# Reshaping a nanobody against small nuclear ribonucleoprotein G

The starting design is a 115-residue nanobody that sits against the β-strands of its target, small nuclear ribonucleoprotein G, mainly through its CDR2 loop. All structures and binding effects here are predictions and may be mistaken.

Starting nanobody: QLQLVESGGGLVQAGGSMRLSCAASRNINPVEVGWHRQAPGKQRELVAKIVINVIKYADSVKGRFTISRDNTKNTVYLQMNSLKVEDTAVYYCAARLRVGEPSYWGQGTQVTVSS

Target: MSKAHPPELKKFMDKRLQLRLNGSRLITGILRGFDPFMNLVIDEAVEETKTGERNEIGMVVVRGNSVGLLEALERVM

Computed backbone of the complex, before any changes:
Amino acid sequence: MSKAHPPELKKFMDKRLQLRLNGSRLITGILRGFDPFMNLVIDEAVEETKTGERNEIGMVVVRGNSVGLLEALERVM
Amino acid sequence: QLQLVESGGGLVQAGGSMRLSCAASRNINPVEVGWHRQAPGKQRELVAKIVINVIKYADSVKGRFTISRDNTKNTVYLQMNSLKVEDTAVYYCAARLRVGEPSYWGQGTQVTVSS
Repeated sequence: MSKAHPPELKKFMDKRLQLRLNGSRLITGILRGFDPFMNLVIDEAVEETKTGERNEIGMVVVRGNSVGLLEALERVM
Repeated sequence: QLQLVESGGGLVQAGGSMRLSCAASRNINPVEVGWHRQAPGKQRELVAKIVINVIKYADSVKGRFTISRDNTKNTVYLQMNSLKVEDTAVYYCAARLRVGEPSYWGQGTQVTVSS
């Protein structure tokens, strides 16, 4: 979104993404779904904390407005 | 304020089926709703959940359990087939109403699978 801007969410479906969130939080995972309110469903999510801890957090919802930068980690058409 | 009430648990023979229900005390549209379980001496674990429009199952139950919801009844279901002794646990319903908020949890229902 911030880097690859709308309407590109469909192009990111089932792609591994890196999300930089507010507060220097980092989540990587696979985009499995989204809704019109910019909520993102991220599967196989791993959160890296500010101190470098890596937490496997499974399937989570991320608010799109909490995402400062979104990058695909694999090729997007 | 929100209450979740599980029902449908009990005793069943291995290989059998059981359906759990989780009724919400009021009309809700949670961003996440699902089932967790806790076996004796183990940590609580995810069984199945619906996140927005995506369904996730624990590997140990894939192909045997099915989660569904009926929004008109504010109820989430867990259909459990081909039950194994290892499925014995207290099953908890959980719902998150909004992103970033804590989940609400039910009191749990016991499922006991006998060989």

Numbering runs sequentially along each chain, not by an antibody scheme. In CDR2, Val51, Ile52 and Val54 together cover the target's hydrophobic Val41, Met59 and Val61. The binder's Lys49 hydrogen-bonds to the backbone of target Met59, and its Lys56 forms a salt bridge with target Asp43. From CDR3, Val99 rests on target Val61 and Arg63.

Each design makes replacements in the best nanobody so far, called the template, and is compared with it.

## Asn53Ser

Asn53 lies in CDR2 but has no lasting contact with the target. With serine, predicted affinity is essentially unchanged, and the template stays. Serine makes no steady contact either, which probably explains the tolerance.

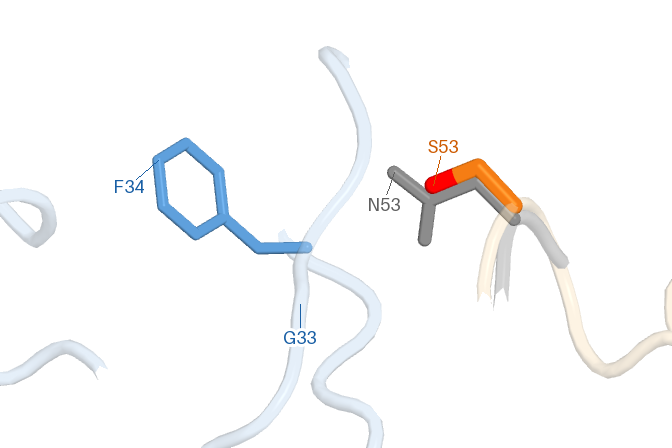
Asn53Ser near target Gly33 and Phe34, with the old side chain in gray, the new one in orange and target residues in blue. Here and below, any dashes link polar atoms that lie close in one sampled model; a bond that most other predictions lack is treated as absent in the text.

## Ile52Met + Asn53Glu + Val54His

Ile52 lies against target Asp35, Asn39, Val41 and Val61, and Val54 against target Arg32, Val41 and Met59, while Asn53 is free. Predicted affinity decreases sharply. No reliable binding pose emerges, possibly because two compact, branched side chains are lost from the hydrophobic patch.

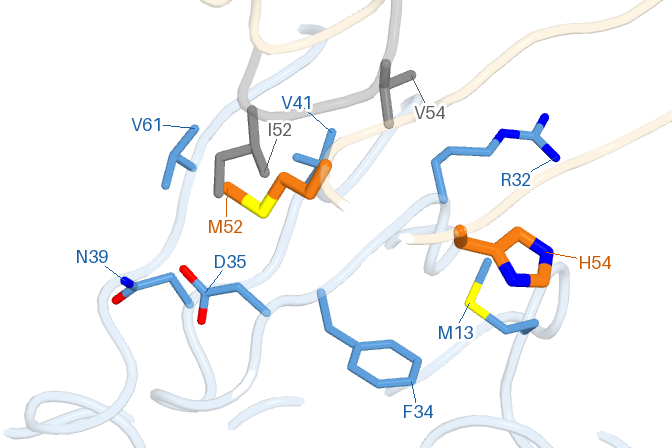
Ile52Met and Val54His among target residues including Arg32, Asp35, Val41 and Val61.

## Val33Met

Val33, in CDR1, does not engage the target. The predicted effect is neutral, and valine is retained. Methionine also stays out of contact, so its extra length appears to offer nothing.

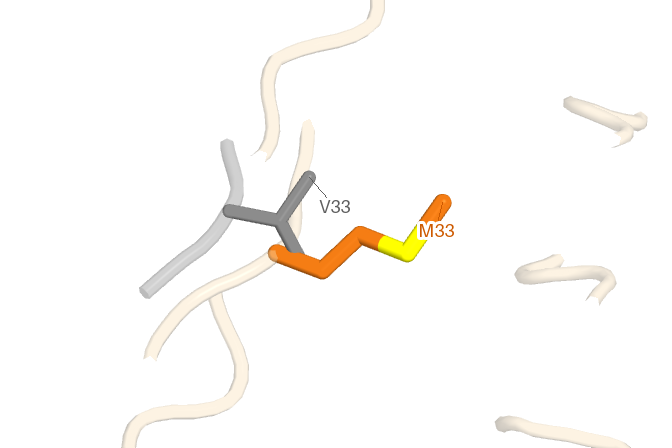
Val33Met, with no target residue near enough to draw.

## Lys49Arg

Lys49 donates a hydrogen bond to the backbone of target Met59. Arginine is expected to hurt. The nanobody can no longer be placed with confidence, which suggests that positive charge alone is insufficient and that lysine's shape matters.

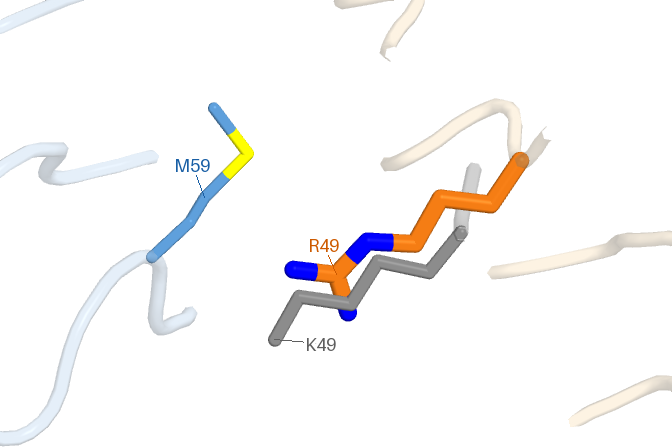
Lys49Arg beside target Met59.

## Val31Ile + Arg96Gln + Ser103Asp

Val31 in CDR1 grazes target Val61, while Arg96 and Ser103 in CDR3 make no steady contact. The predicted effect is strongly negative. The pose becomes uncertain, and such sparse original contacts do not explain why.

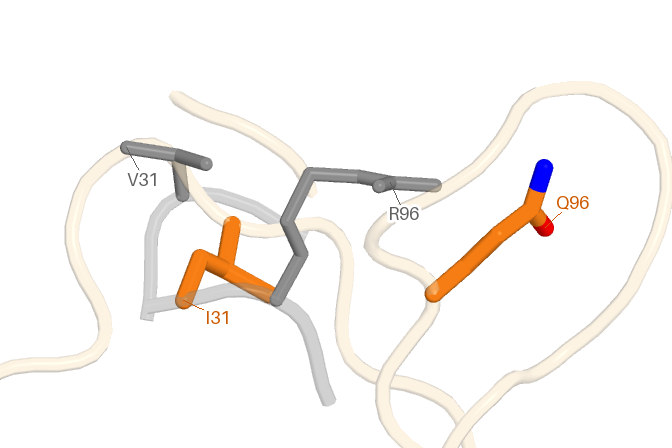
Val31Ile and Arg96Gln, with no target residue within drawing range.

## Val51Phe + Asn53Phe + Val54Gln

Both binder valines touch target Val41 and Met59, and Val54 also meets target Arg32. Asn53 has no steady partner. This combination is expected to hurt badly. It yields no dependable pose; crowding at position 51 or added polarity at 54 could be responsible.

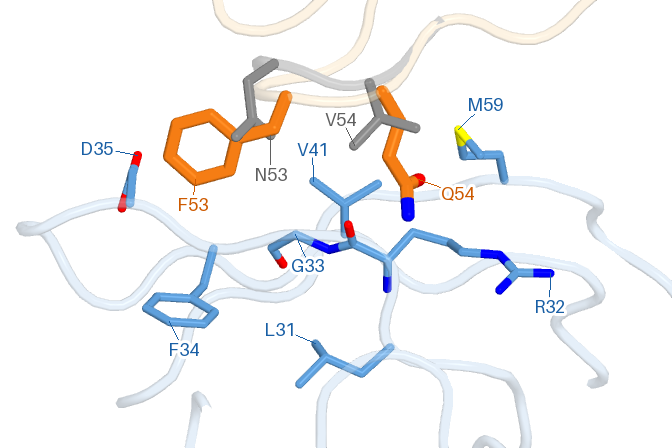
Val54Gln and Asn53Phe laid onto the template's pose, near target Arg32, Phe34, Val41 and Met59.

## Val31Pro + Glu32Asn + Arg98Ser

Val31 brushes target Val61, whereas Glu32 in CDR1 and Arg98 in CDR3 hold no stable contacts. Predicted affinity increases, and this design becomes the template.

The nanobody shifts. Pro31 still only brushes target Val61, but Asn32 now sits against that residue, and Ser98 meets target Arg63. The binder's unchanged Pro30 reaches target Asn39 and Val61. Its Val99 trades its earlier packing for a backbone-to-backbone hydrogen bond with target Val61, the kind that pairs β-strands. Shedding two long, charged side chains may let the loops settle closer, though no single replacement can take the credit.

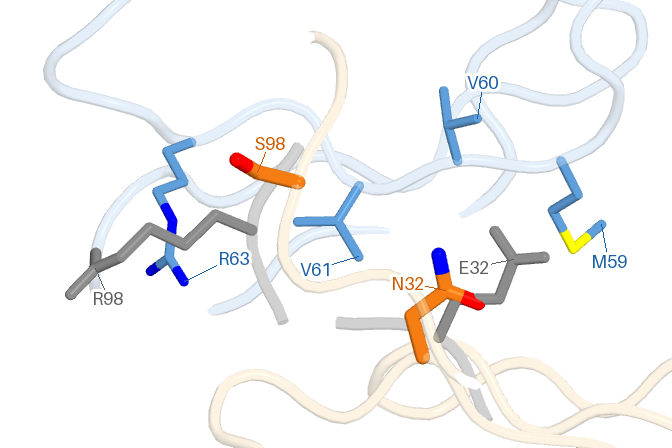
Arg98Ser and Glu32Asn by target Met59, Val60, Val61 and Arg63, with the old binder laid onto the new pose.

## Val54Phe + Arg96Leu + Ser103Asp

In the new template, Val54 still contacts target Arg32, Val41 and Met59, Arg96 skims target Ile57 and Val60, and Ser103 is free. A large decrease in predicted affinity follows. Phe54 keeps target Arg32 and Val41 but loses Met59, and neither Leu96 nor Asp103 holds a contact. The ring may fit the patch less well than valine, although the other replacements could contribute.

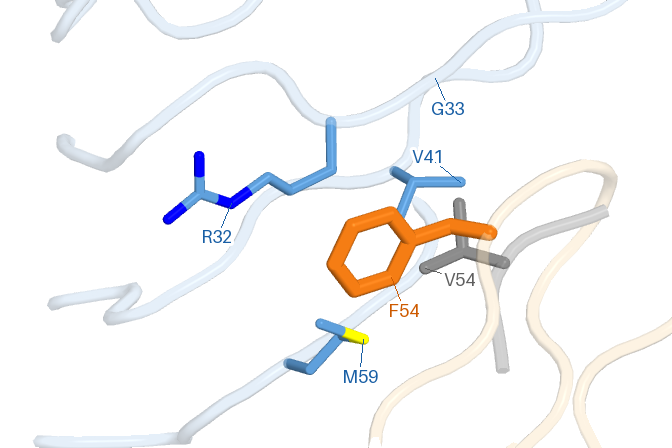
Val54Phe with target Arg32, Gly33, Val41 and Met59.

## Pro30Gln + Asn32Phe + Val54Tyr

Pro30 rests on target Asn39 and Val61, Asn32 on target Val61, and Val54 on target Arg32, Val41 and Met59. Predicted affinity falls steeply. There is no trustworthy pose, plausibly because all three new side chains are larger where the fit is already close.

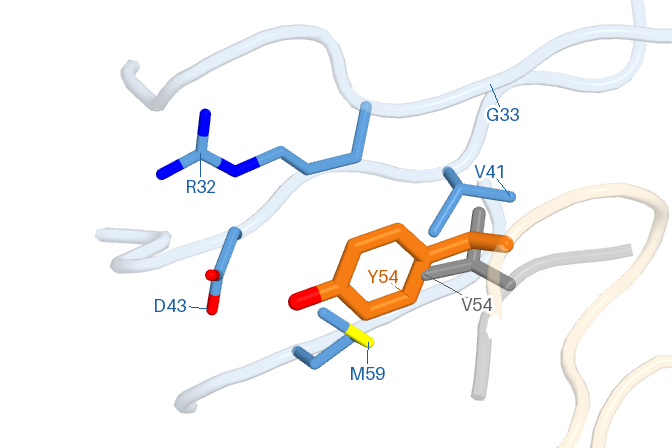
Val54Tyr near target Arg32, Val41, Asp43 and Met59.

## Asn53His

Asn53 now lightly touches target Gly33 and Phe34. Histidine leaves predicted affinity about where it was and is not carried forward. It makes no steady contact, and the binder's Ile52 loses touch with target Val61, so these particular contacts seem to matter little.

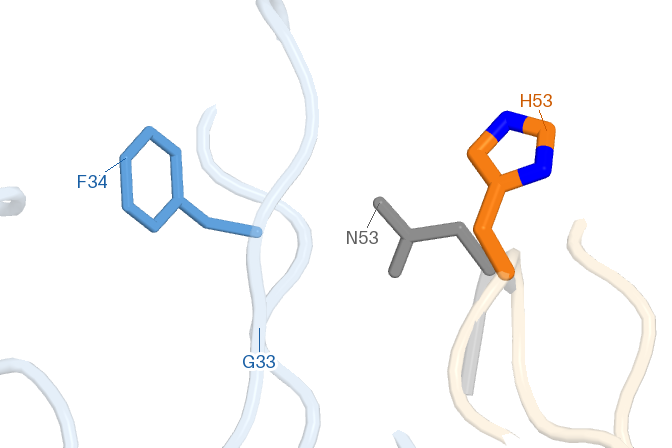
Asn53His beside target Gly33 and Phe34.

## Ile52Thr + Lys56Phe + Arg96Trp

Ile52 covers target Asn39, Val41 and Val61. Lys56 pairs with target Asp43 and lies along Met59, while Arg96 grazes target Ile57 and Val60. The predicted effect is severely negative, and the pose is unresolved. Phenylalanine cannot form the salt bridge and threonine offers less hydrophobic surface, both plausible costs.

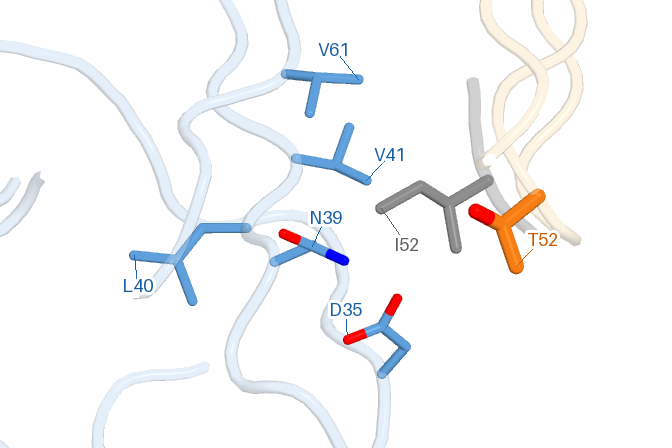
Ile52Thr laid onto the template's pose, with target Asp35, Asn39, Leu40, Val41 and Val61.

## Pro31Gly + Asn32Phe + Arg96Phe

Asn32 contacts target Val61, which Pro31 only just reaches, and Arg96 skims target Ile57 and Val60. These replacements are expected to hurt greatly. With no reliable pose the cause is uncertain, but glycine may loosen CDR1, and the rings may be hard to accommodate.

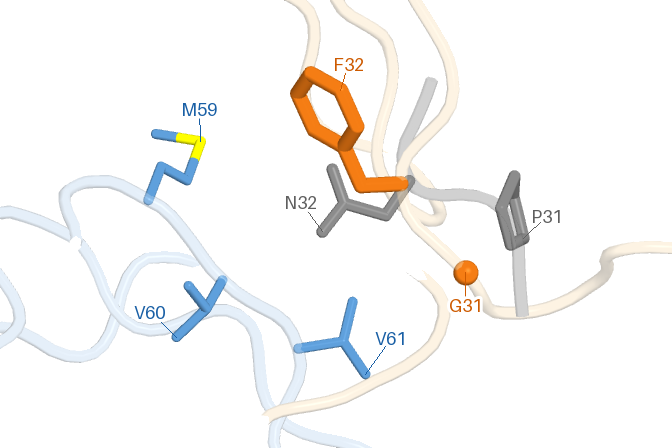
Asn32Phe and Pro31Gly near target Met59, Val60 and Val61.

## Arg96Tyr

Here Arg96, in marginal contact with target Ile57 and Val60, changes alone. Predicted affinity decreases. Tyrosine finds no steady partner, suggesting that a rigid ring suits this edge of the interface less well than a flexible chain.

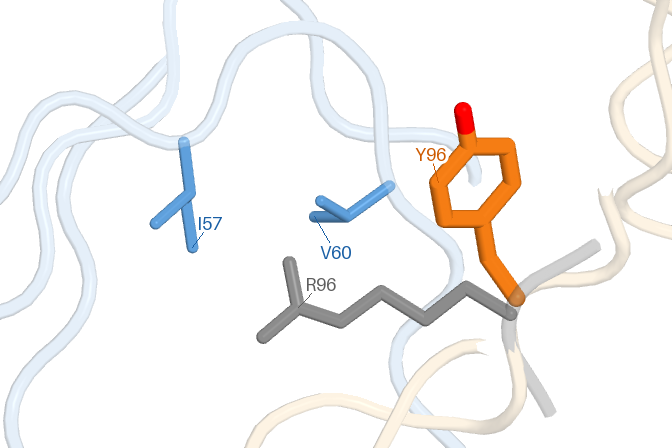
Arg96Tyr with target Ile57 and Val60.

## Asn29Thr + Lys49Phe + Leu97Asp

Asn29 in CDR1 and Leu97 in CDR3 both brush target Arg63, and Lys49 bonds to the backbone of target Met59. The design suffers a large loss of predicted affinity and has no convincing pose. Phenylalanine's inability to donate that hydrogen bond is one likely factor.

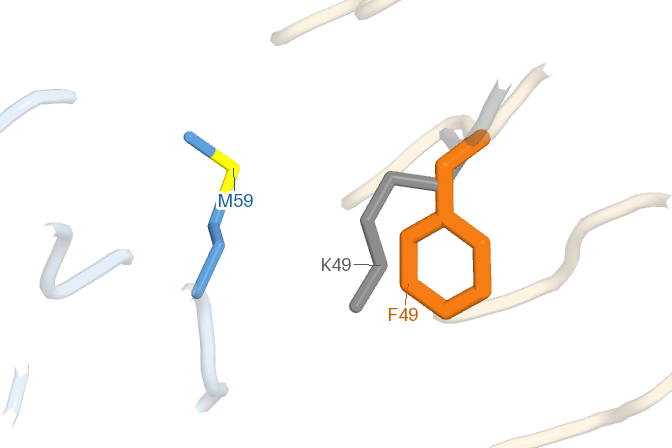
Lys49Phe beside target Met59.

## Asn29Trp + Asn32Tyr + Asn53Trp

Asn32 sits against target Val61. The other two make only glancing contacts, Asn29 with target Arg63 and Asn53 with target Gly33 and Phe34. The predicted effect is strongly negative. The pose is again uncertain, as in both earlier designs with a ring at position 32. Space there may be limited, though that change is never made alone.

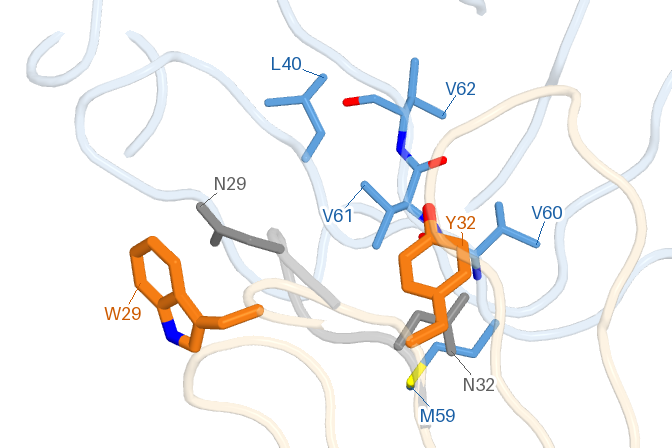
Asn32Tyr and Asn29Trp laid onto the template's pose, near target Leu40 and Met59 through Val62.

## Lys49Tyr

This replacement again removes the lysine that bonds to the backbone of target Met59. It is expected to hurt. Tyr49 lies against that methionine without the hydrogen bond. Elsewhere, the binder's Arg96 gains a bond to the backbone of target Ile57, and its Ile52 loses target Val61. Together with the arginine result, this suggests that lysine's bonding geometry is hard to replace.

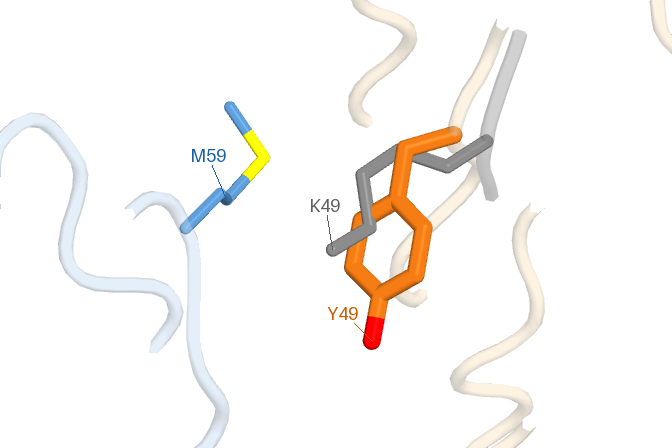
Lys49Tyr next to target Met59.

## Arg96Gln

Arg96 makes only faint contact with target Ile57 and Val60 in the template. The predicted effect of glutamine is positive, and the replacement is kept.

Gln96 merely grazes target Val60, and the binder's Pro30 and Ile52 both lose contact with target Val61, so the contacts do not explain the gain. Perhaps a flexible, neutral side chain is easier to hold beside hydrophobic residues than either a charge or a ring. The same replacement appeared with Val31Ile + Ser103Asp in a design that fared much worse, so its companions or the earlier template probably account for that result.

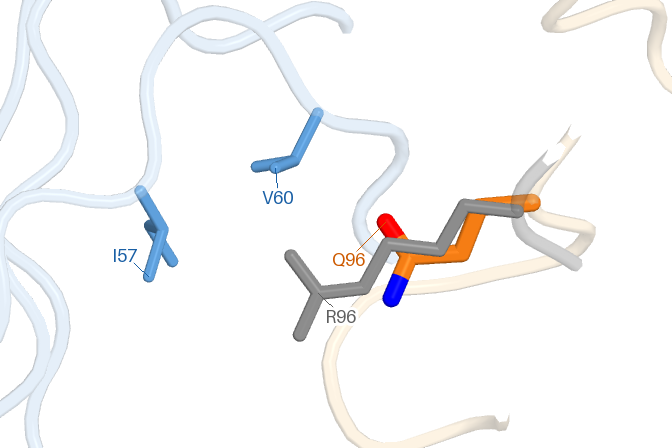
Arg96Gln with target Ile57 and Val60.

## The resulting nanobody

The best design is Val31Pro + Glu32Asn + Arg96Gln + Arg98Ser. Its predicted affinity is far above that of the start, and its interface is modelled with moderate confidence.

Final sequence: QLQLVESGGGLVQAGGSMRLSCAASRNINPPNVGWHRQAPGKQRELVAKIVINVIKYADSVKGRFTISRDNTKNTVYLQMNSLKVEDTAVYYCAAQLSVGEPSYWGQGTQVTVSS

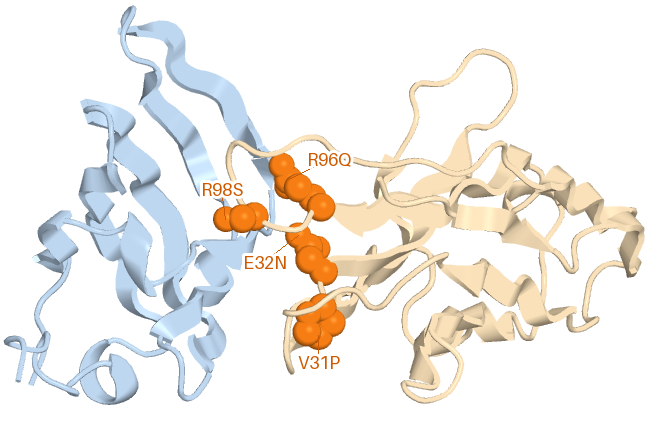
The whole final complex, with the target in pale blue, the binder in pale orange and side chains that differ from the start as orange spheres.

## What this target wants from a binder

The predictions favor compact hydrophobic side chains at binder positions 51, 52 and 54, gathered around target Val41, with the two valines also covering target Met59. They favor lysine at 49 for its hydrogen bond to that methionine's backbone. The best design also retains Lys56 opposite target Asp43. Only Lys49 among these is tested by single replacements, so the case for the others rests on contacts and combinations.

In CDR1 and CDR3, the predictions favor modest side chains that allow a close approach to the target's strands. The binder's Pro30 meets target Asn39, and its Asn32 meets target Val61. Its Ser98 and Val99 both hydrogen-bond to the backbone of target Val61, with the serine also resting on target Arg63 and the valine on target Val60 and Val62. At binder position 96, glutamine is preferred to arginine or tyrosine, while the single replacements at 33 and 53 make little difference.

The changes to avoid are replacing Lys49 and adding aromatic bulk at the interface. Every design that introduces phenylalanine, tyrosine or tryptophan has lower predicted affinity than its template.